The binder covers an exposed strand edge on an MmcQ/YjbR family DNA-binding protein from Myxococcota, together with the neighbouring face of the sheet, a hydrophobic patch bordered by charged side chains.

Target sequence: MTDDHLSALLALCEAGKKDKEGWFHLPEGRHLTLYAAFNGASLSVARIADVKRDGELVVARTVKGETYMLAISDLFAGAVEASPAQSRKAGFV

Starting minibinder, 88 residues: GEYERVIKLSNLARLVESRFGSFSEEIARAVGEVLERYKRRFEAKGIRASIGPNRIELIARDRREGERLLLEMFREVLRAAREVAAAQ

A model of the two together, with the target as the first chain:
Amino acid sequence: MTDDHLSALLALCEAGKKDKEGWFHLPEGRHLTLYAAFNGASLSVARIADVKRDGELVVARTVKGETYMLAISDLFAGAVEASPAQSRKAGFV
Amino acid sequence: GEYERVIKLSNLARLVESRFGSFSEEIARAVGEVLERYKRRFEAKGIRASIGPNRIELIARDRREGERLLLEMFREVLRAAREVAAAQ
Repeated sequence: MTDDHLSALLALCEAGKKDKEGWFHLPEGRHLTLYAAFNGASLSVARIADVKRDGELVVARTVKGETYMLAISDLFAGAVEASPAQSRKAGFV
Repeated sequence: GEYERVIKLSNLARLVESRFGSFSEEIARAVGEVLERYKRRFEAKGIRASIGPNRIELIARDRREGERLLLEMFREVLRAAREVAAAQ
């Protein structure tokens, strides 16, 4: 995954500016999933709440409090979706 | 805090390979020495560590400390691998 691709995913999540420690905090209504592949296996990290770039690593904290450190070179896709609570009908609220 | 936090580093071997073009036997030995040193550091701080070929998992009561130590370990792995690669 390129830096531009990751930046586009974060923009789709409406992540805003990173904090003083380099973390992007995703709004509660946005769900980011990152997909990684390595050694003939794949990994998906769902419900990411926070993302940080540290050199060649993308550090992802999930809403469950798990932290994943993923090589950006192993990431091949990301998905951004609204939570059911944020997917309100008719665009209200 | 009272919560244990799972912290995972994916595919350390691939990270080293992507940086240096190969994961030679000499690089693997140097990386292994760093991992053994950090395994002792994790244990000294009460952090449970599972170190495998494709993934490293930590369970730490303080997530930020565990994250910092794991990132520090990763930087030391890259430094050690770079030193061996430069000597070849």

The binder's first strand pairs with the backbone of target T67 and M69. Its third helix lies across target L57 and M69, with salt bridges to D54 and R61, while its first helix reaches target F38, E56 and D74. All structures and binding effects here are computed and would need experiments to confirm them. Each variant is built on and compared with the best design so far, the template.

## Variant 1: E67K

E67K, in the third helix, is predicted to be harmful. The glutamate forms a salt bridge with target R61 and a hydrogen bond to T67. Lysine would bring like charges together, which may be why the variant cannot be placed reliably.

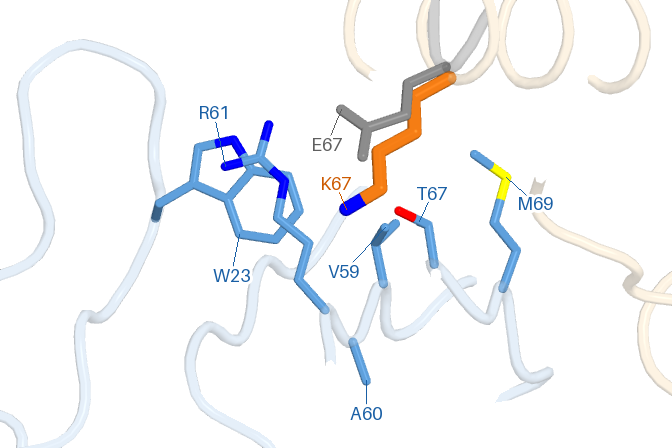
E67K overlaid on the earlier pose near target R61, T67 and M69, with the old side chain gray, the new one orange and target residues blue. Throughout, dashed lines are the polar contacts of just the one model drawn; only those that persist from model to model count as bonds in the text.

## Variant 2: E4Y

With E4Y, predicted affinity increases greatly, and this becomes the template. The glutamate has no stable partner, whereas tyrosine rests against target G65, where the lack of a side chain plausibly leaves room for a ring. The binder shifts, and its neighbouring R5 gains backbone hydrogen bonds to target G65 and T67 and a salt bridge to E66.

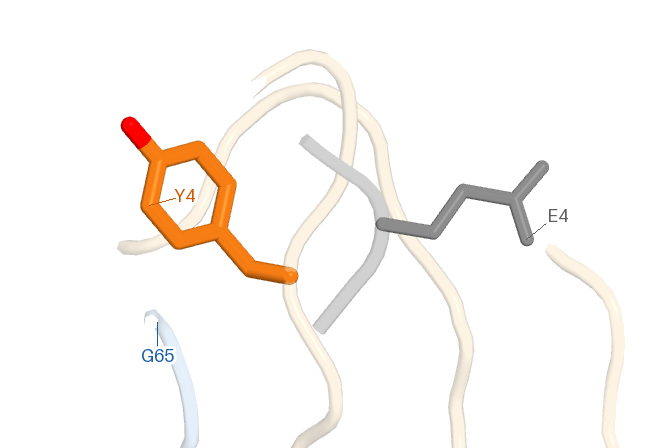
E4Y beside target G65, with the old binder overlaid on the new pose.

## Variant 3: L15R

L15R, in the first helix, scores below the template. Leucine makes no lasting contact in this pose, and arginine finds a salt bridge with target E56. However, binder R5 loses its bridge to target E66, possibly offsetting the gain.

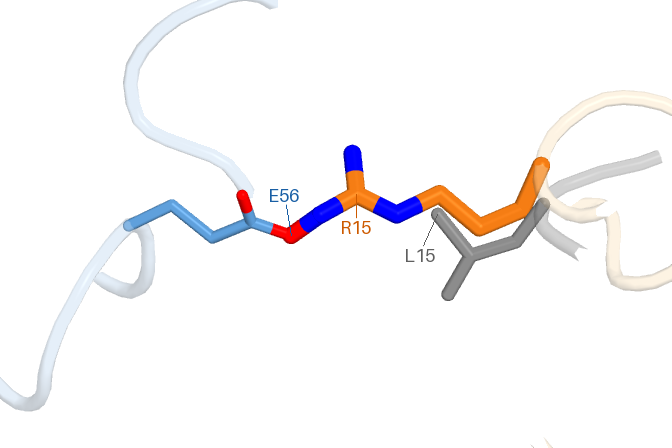
L15R beside target E56.

## Variant 4: L70R

L70R is predicted to diminish binding sharply. This third-helix leucine lies against target M69, and no dependable pose emerges with arginine, probably because a charge is costly to bury in the hydrophobic patch.

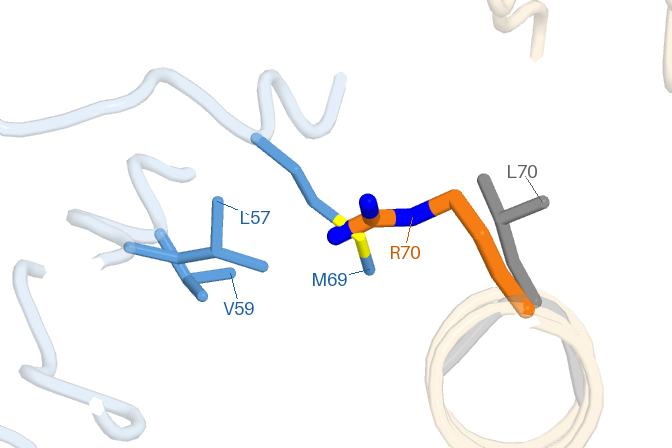
L70R overlaid on the earlier pose near target L57, V59 and M69.

## Variant 5: R63Y

R63Y scores far below the template. In the third helix, R63 lies against target R61 despite their shared charge. Tyrosine removes that apparent repulsion, yet the binder's placement becomes uncertain, suggesting that the arginine contributes something useful.

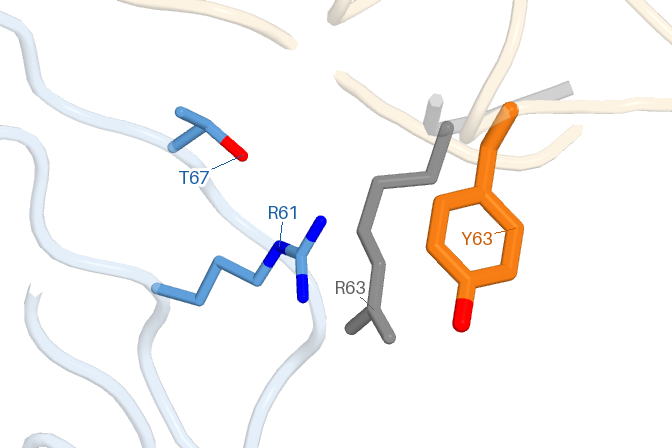
R63Y near target R61 and T67.

## Variant 6: R63E and R75E

Together, R63E and R75E are predicted to be very harmful. Glutamate at binder position 63 could in principle attract target R61, but at 75 it replaces a salt-bridge partner of target D54 with a like charge. No reliable complex results, and the two effects cannot be separated.

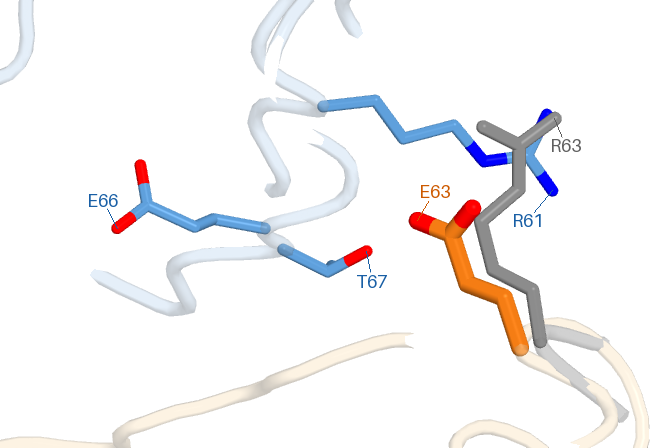
R63E overlaid on the earlier pose near target R61, E66 and T67.

## Variant 7: Y4H and G52R

Predicted affinity decreases steeply with Y4H and G52R. Histidine fails to keep the contact with target G65, and binder R5 loses its backbone bonds and salt bridge as the pose shifts. Position 52, in the binder's second strand, has no stable target contact before or after, though an effect on folding remains possible.

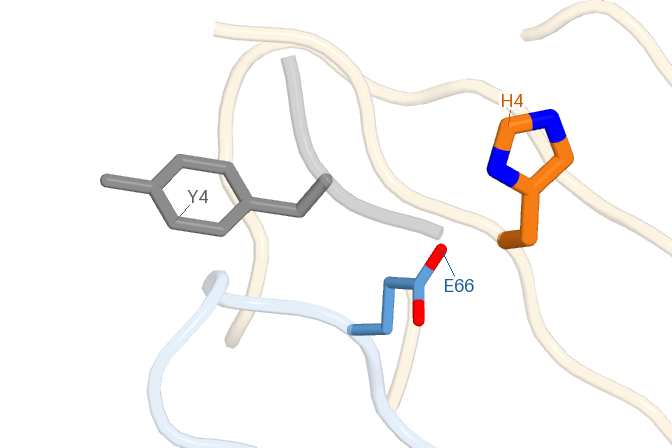
Y4H near target E66, with the old binder overlaid on the new pose.

## Variant 8: Y4R

Y4R scores far below the template. The ring that covers target G65 is gone, and the binder has no well-defined pose. Tyrosine's broad, flat surface seems to suit this spot better than a flexible side chain of either charge.

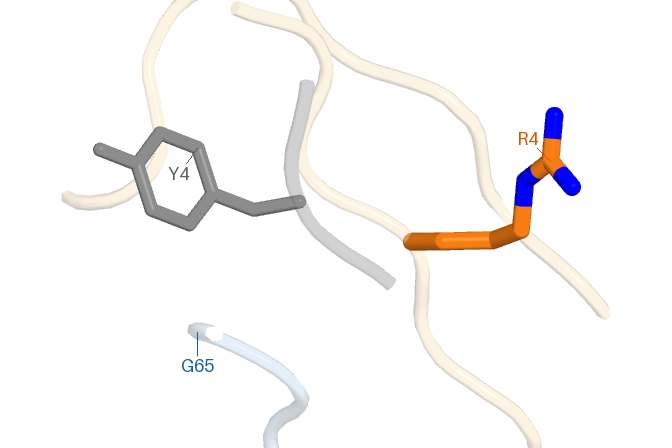
Y4R beside target G65.

## Variant 9: S10L and R63A

Combining S10L with R63A is predicted to diminish binding greatly. Serine only grazes target F38, while leucine meets target L70 and bonds through its backbone to M69 in a shifted pose. Alanine gives up the contact with target R61. This variant alone cannot say which change is responsible.

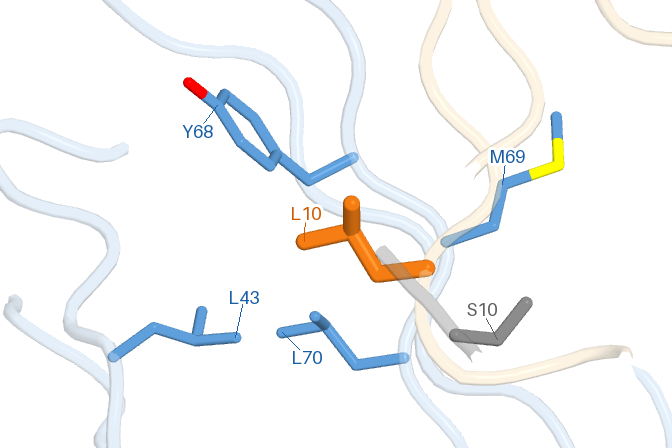
S10L near target L43, Y68, M69 and L70, with the old binder overlaid on the new pose.

## Variant 10: R63S

R63S is predicted to be very harmful. Serine is presumably too short to reproduce arginine's packing against target R61, and no trustworthy pose is found. Since bulky tyrosine also fares badly, size alone does not explain the preference.

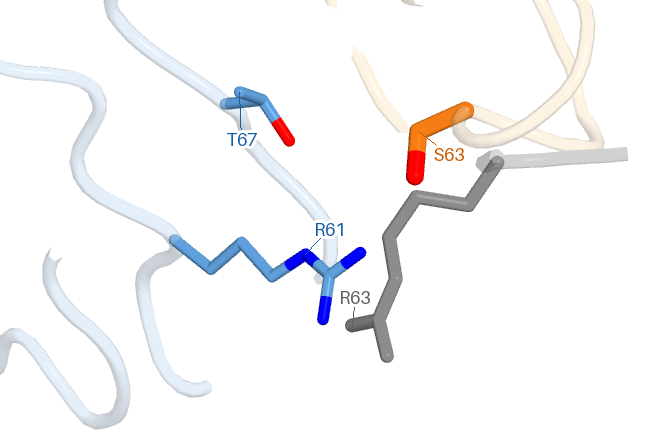
R63S overlaid on the earlier pose near target R61 and T67.

## Variant 11: R5T and I7G

The pair R5T and I7G scores far below the template. Threonine loses the salt bridge to target E66 and the backbone bond to G65. Glycine loses the packing against target Y68, and binder positions 7 and 9 both stop pairing with target M69. Glycine's flexibility may loosen the strand, but either substitution could contribute.

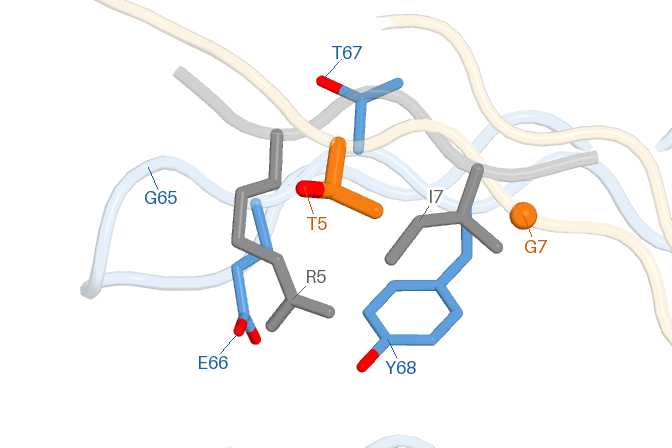
R5T and I7G along target G65, E66, T67 and Y68.

## Variant 12: N54D

With N54D, predicted affinity decreases sharply. This binder loop asparagine touches target F38 and hydrogen-bonds to N39, and aspartate keeps neither contact. Their shapes are similar, so the added charge or the missing hydrogen-bond donor is the likely cause.

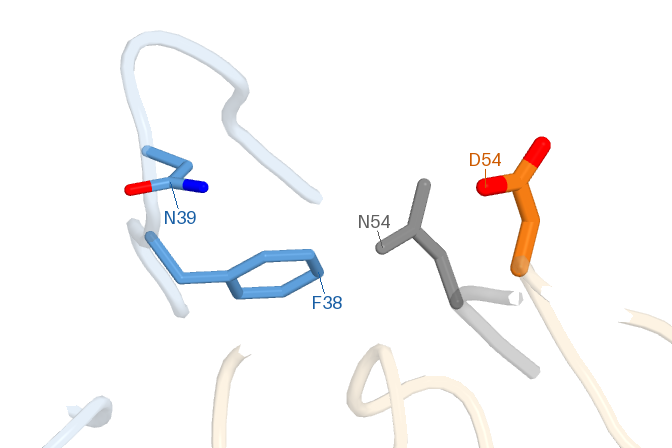
N54D near target F38 and N39.

## Variant 13: S10L

S10L alone is predicted to boost binding and joins E4Y in the template. Leucine packs against target F38 and L70, hydrophobic surface that serine hardly uses, and its backbone pairs with target M69. The pose shifts, costing binder Y4 its contact with target G65. The comparison points to R63A as the liability in variant 9.

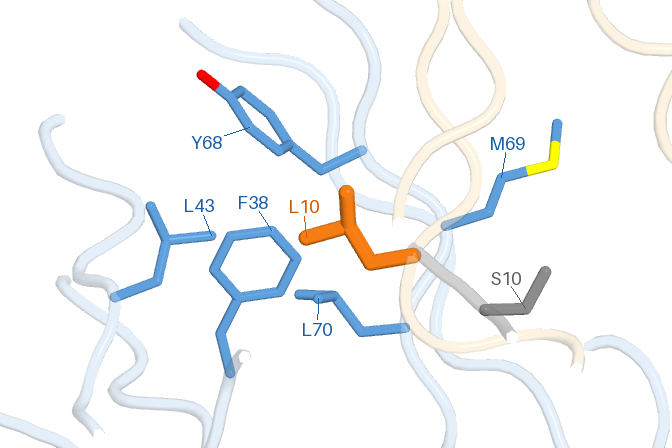
S10L among target F38, L43, Y68, M69 and L70.

## Variant 14: L15R

On this template, L15R is predicted to be harmful. Arginine keeps leucine's contact with target A71 and adds a hydrogen bond to S73 and a salt bridge to D74. The price may lie nearby: binder N11 loses hydrogen bonds to target A37 and D74, and binder L10 leaves target F38.

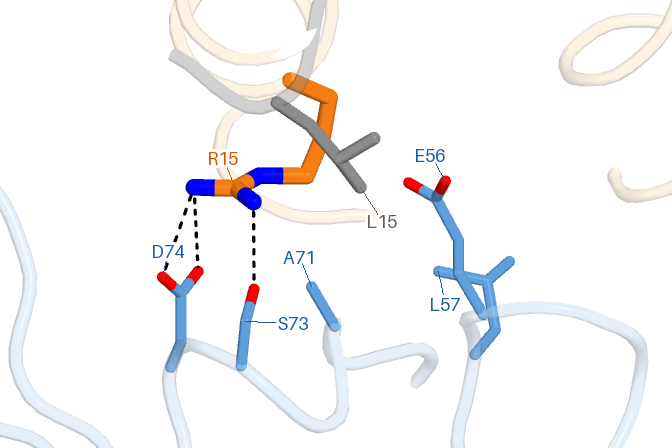
L15R near target A71, S73 and D74.

## Variant 15: F74Y

F74Y is predicted to be harmless, scoring about level with the template, and is not kept. Either ring reaches from the third helix to target L57. The hydroxyl adds a hydrogen bond to target E56, which perhaps only replaces bonds to water.

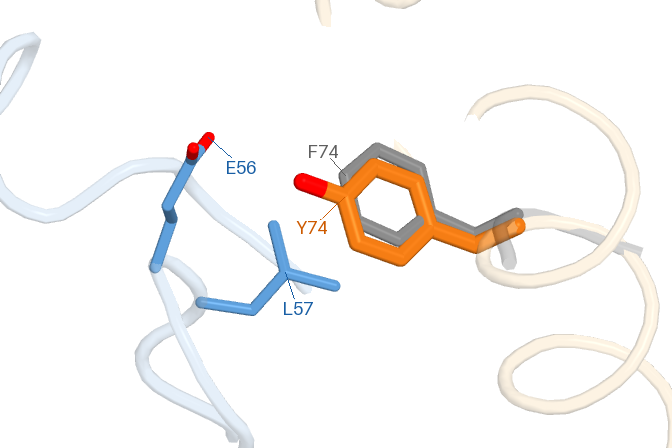
F74Y beside target E56 and L57.

## Variant 16: K8L and L15R

K8L with L15R scores above the template, and both are carried forward. Lysine contacts target Y68 and pairs with the target strand, whereas leucine sits against hydrophobic L57 and M69. Binder Y4 regains target G65, and R15 engages target E56, S73 and D74. Since L15R alone scores lower, K8L appears to make the difference, though it may need the arginine alongside it.

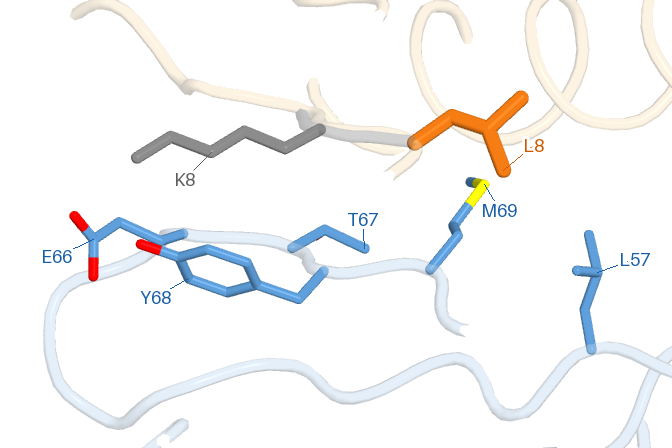
K8L near target L57, T67, Y68 and M69.

## Variant 17: E67K and L71P

Predicted affinity decreases greatly with E67K and L71P. Lysine again removes the acidic partner of target R61, while proline replaces a leucine lying against target D54 and M69 and probably distorts the third helix. Either could explain why no convincing pose remains.

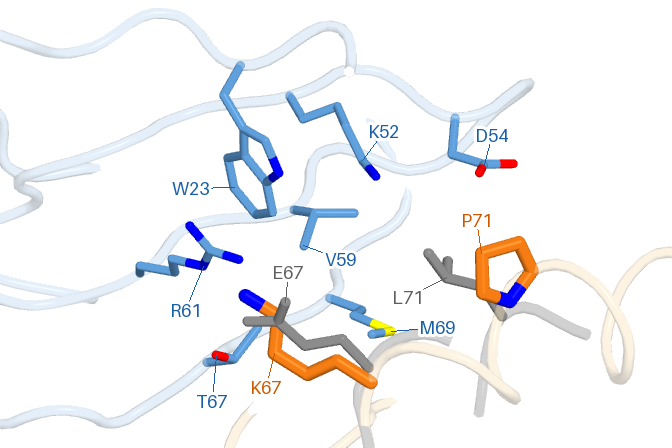
E67K and L71P overlaid on the earlier pose near target D54, R61, T67 and M69.

## Variant 18: N54F and L78E

N54F with L78E scores about the same as the template, which stays unchanged. Phenylalanine keeps contact with target F38 and trades the hydrogen bond to N39 for packing. In the third helix, glutamate puts a like charge near target E56, which leucine only brushes, and binder R15 loses its bridge to target D74. The substitutions may each be neutral, or they may cancel.

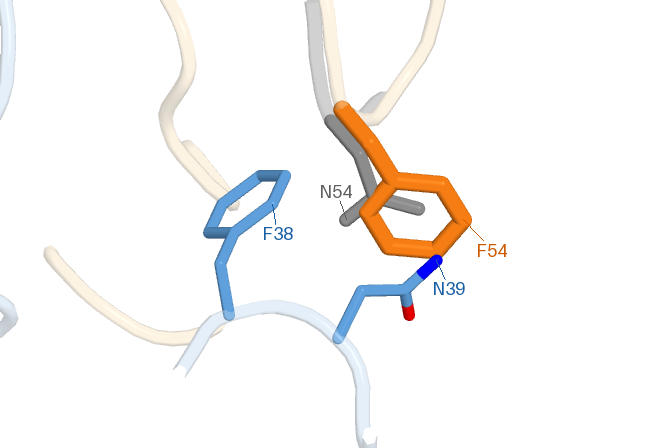
N54F beside target F38 and N39.

## What this target wants

The best design carries E4Y, K8L, S10L and L15R, and scores far above the start with a confidently modelled interface.

Final sequence: GEYYRVILLLNLARRVESRFGSFSEEIARAVGEVLERYKRRFEAKGIRASIGPNRIELIARDRREGERLLLEMFREVLRAAREVAAAQ

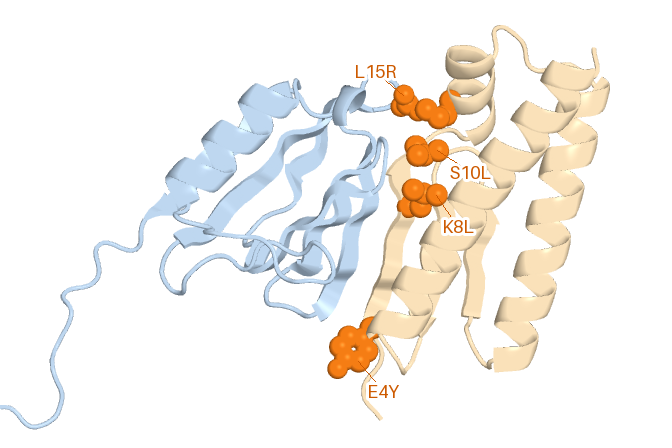
The final complex, with the target pale blue, the binder pale orange and side chains that differ from the start as orange spheres.

The predictions favor a binder strand that pairs with target T67 and M69 and carries mostly hydrophobic side chains. In the final model, binder Y4 covers target G65, I7 and L9 meet target Y68, L8 meets target L57 and M69, and R5 bridges to target E66. Leucine is preferred to serine at binder position 10, although it is not among the final contacts.

On the binder's third helix, the favored arrangement puts hydrophobic L70, L71 and an aromatic residue at 74 over the target's L57 and M69 patch, with E67 opposite target R61 and R75 opposite target D54. Arginine is preferred at binder position 63, for reasons the contacts do not settle. Binder position 54 appears to need a neutral side chain that reaches target F38 and N39, and arginine at 15 is favored only alongside L8.

The predictions argue against charge in the hydrophobic patch, reversed salt bridges and, less directly, glycine in the pairing strand or proline in the helix. An added polar contact is not enough in itself, particularly when it displaces existing ones.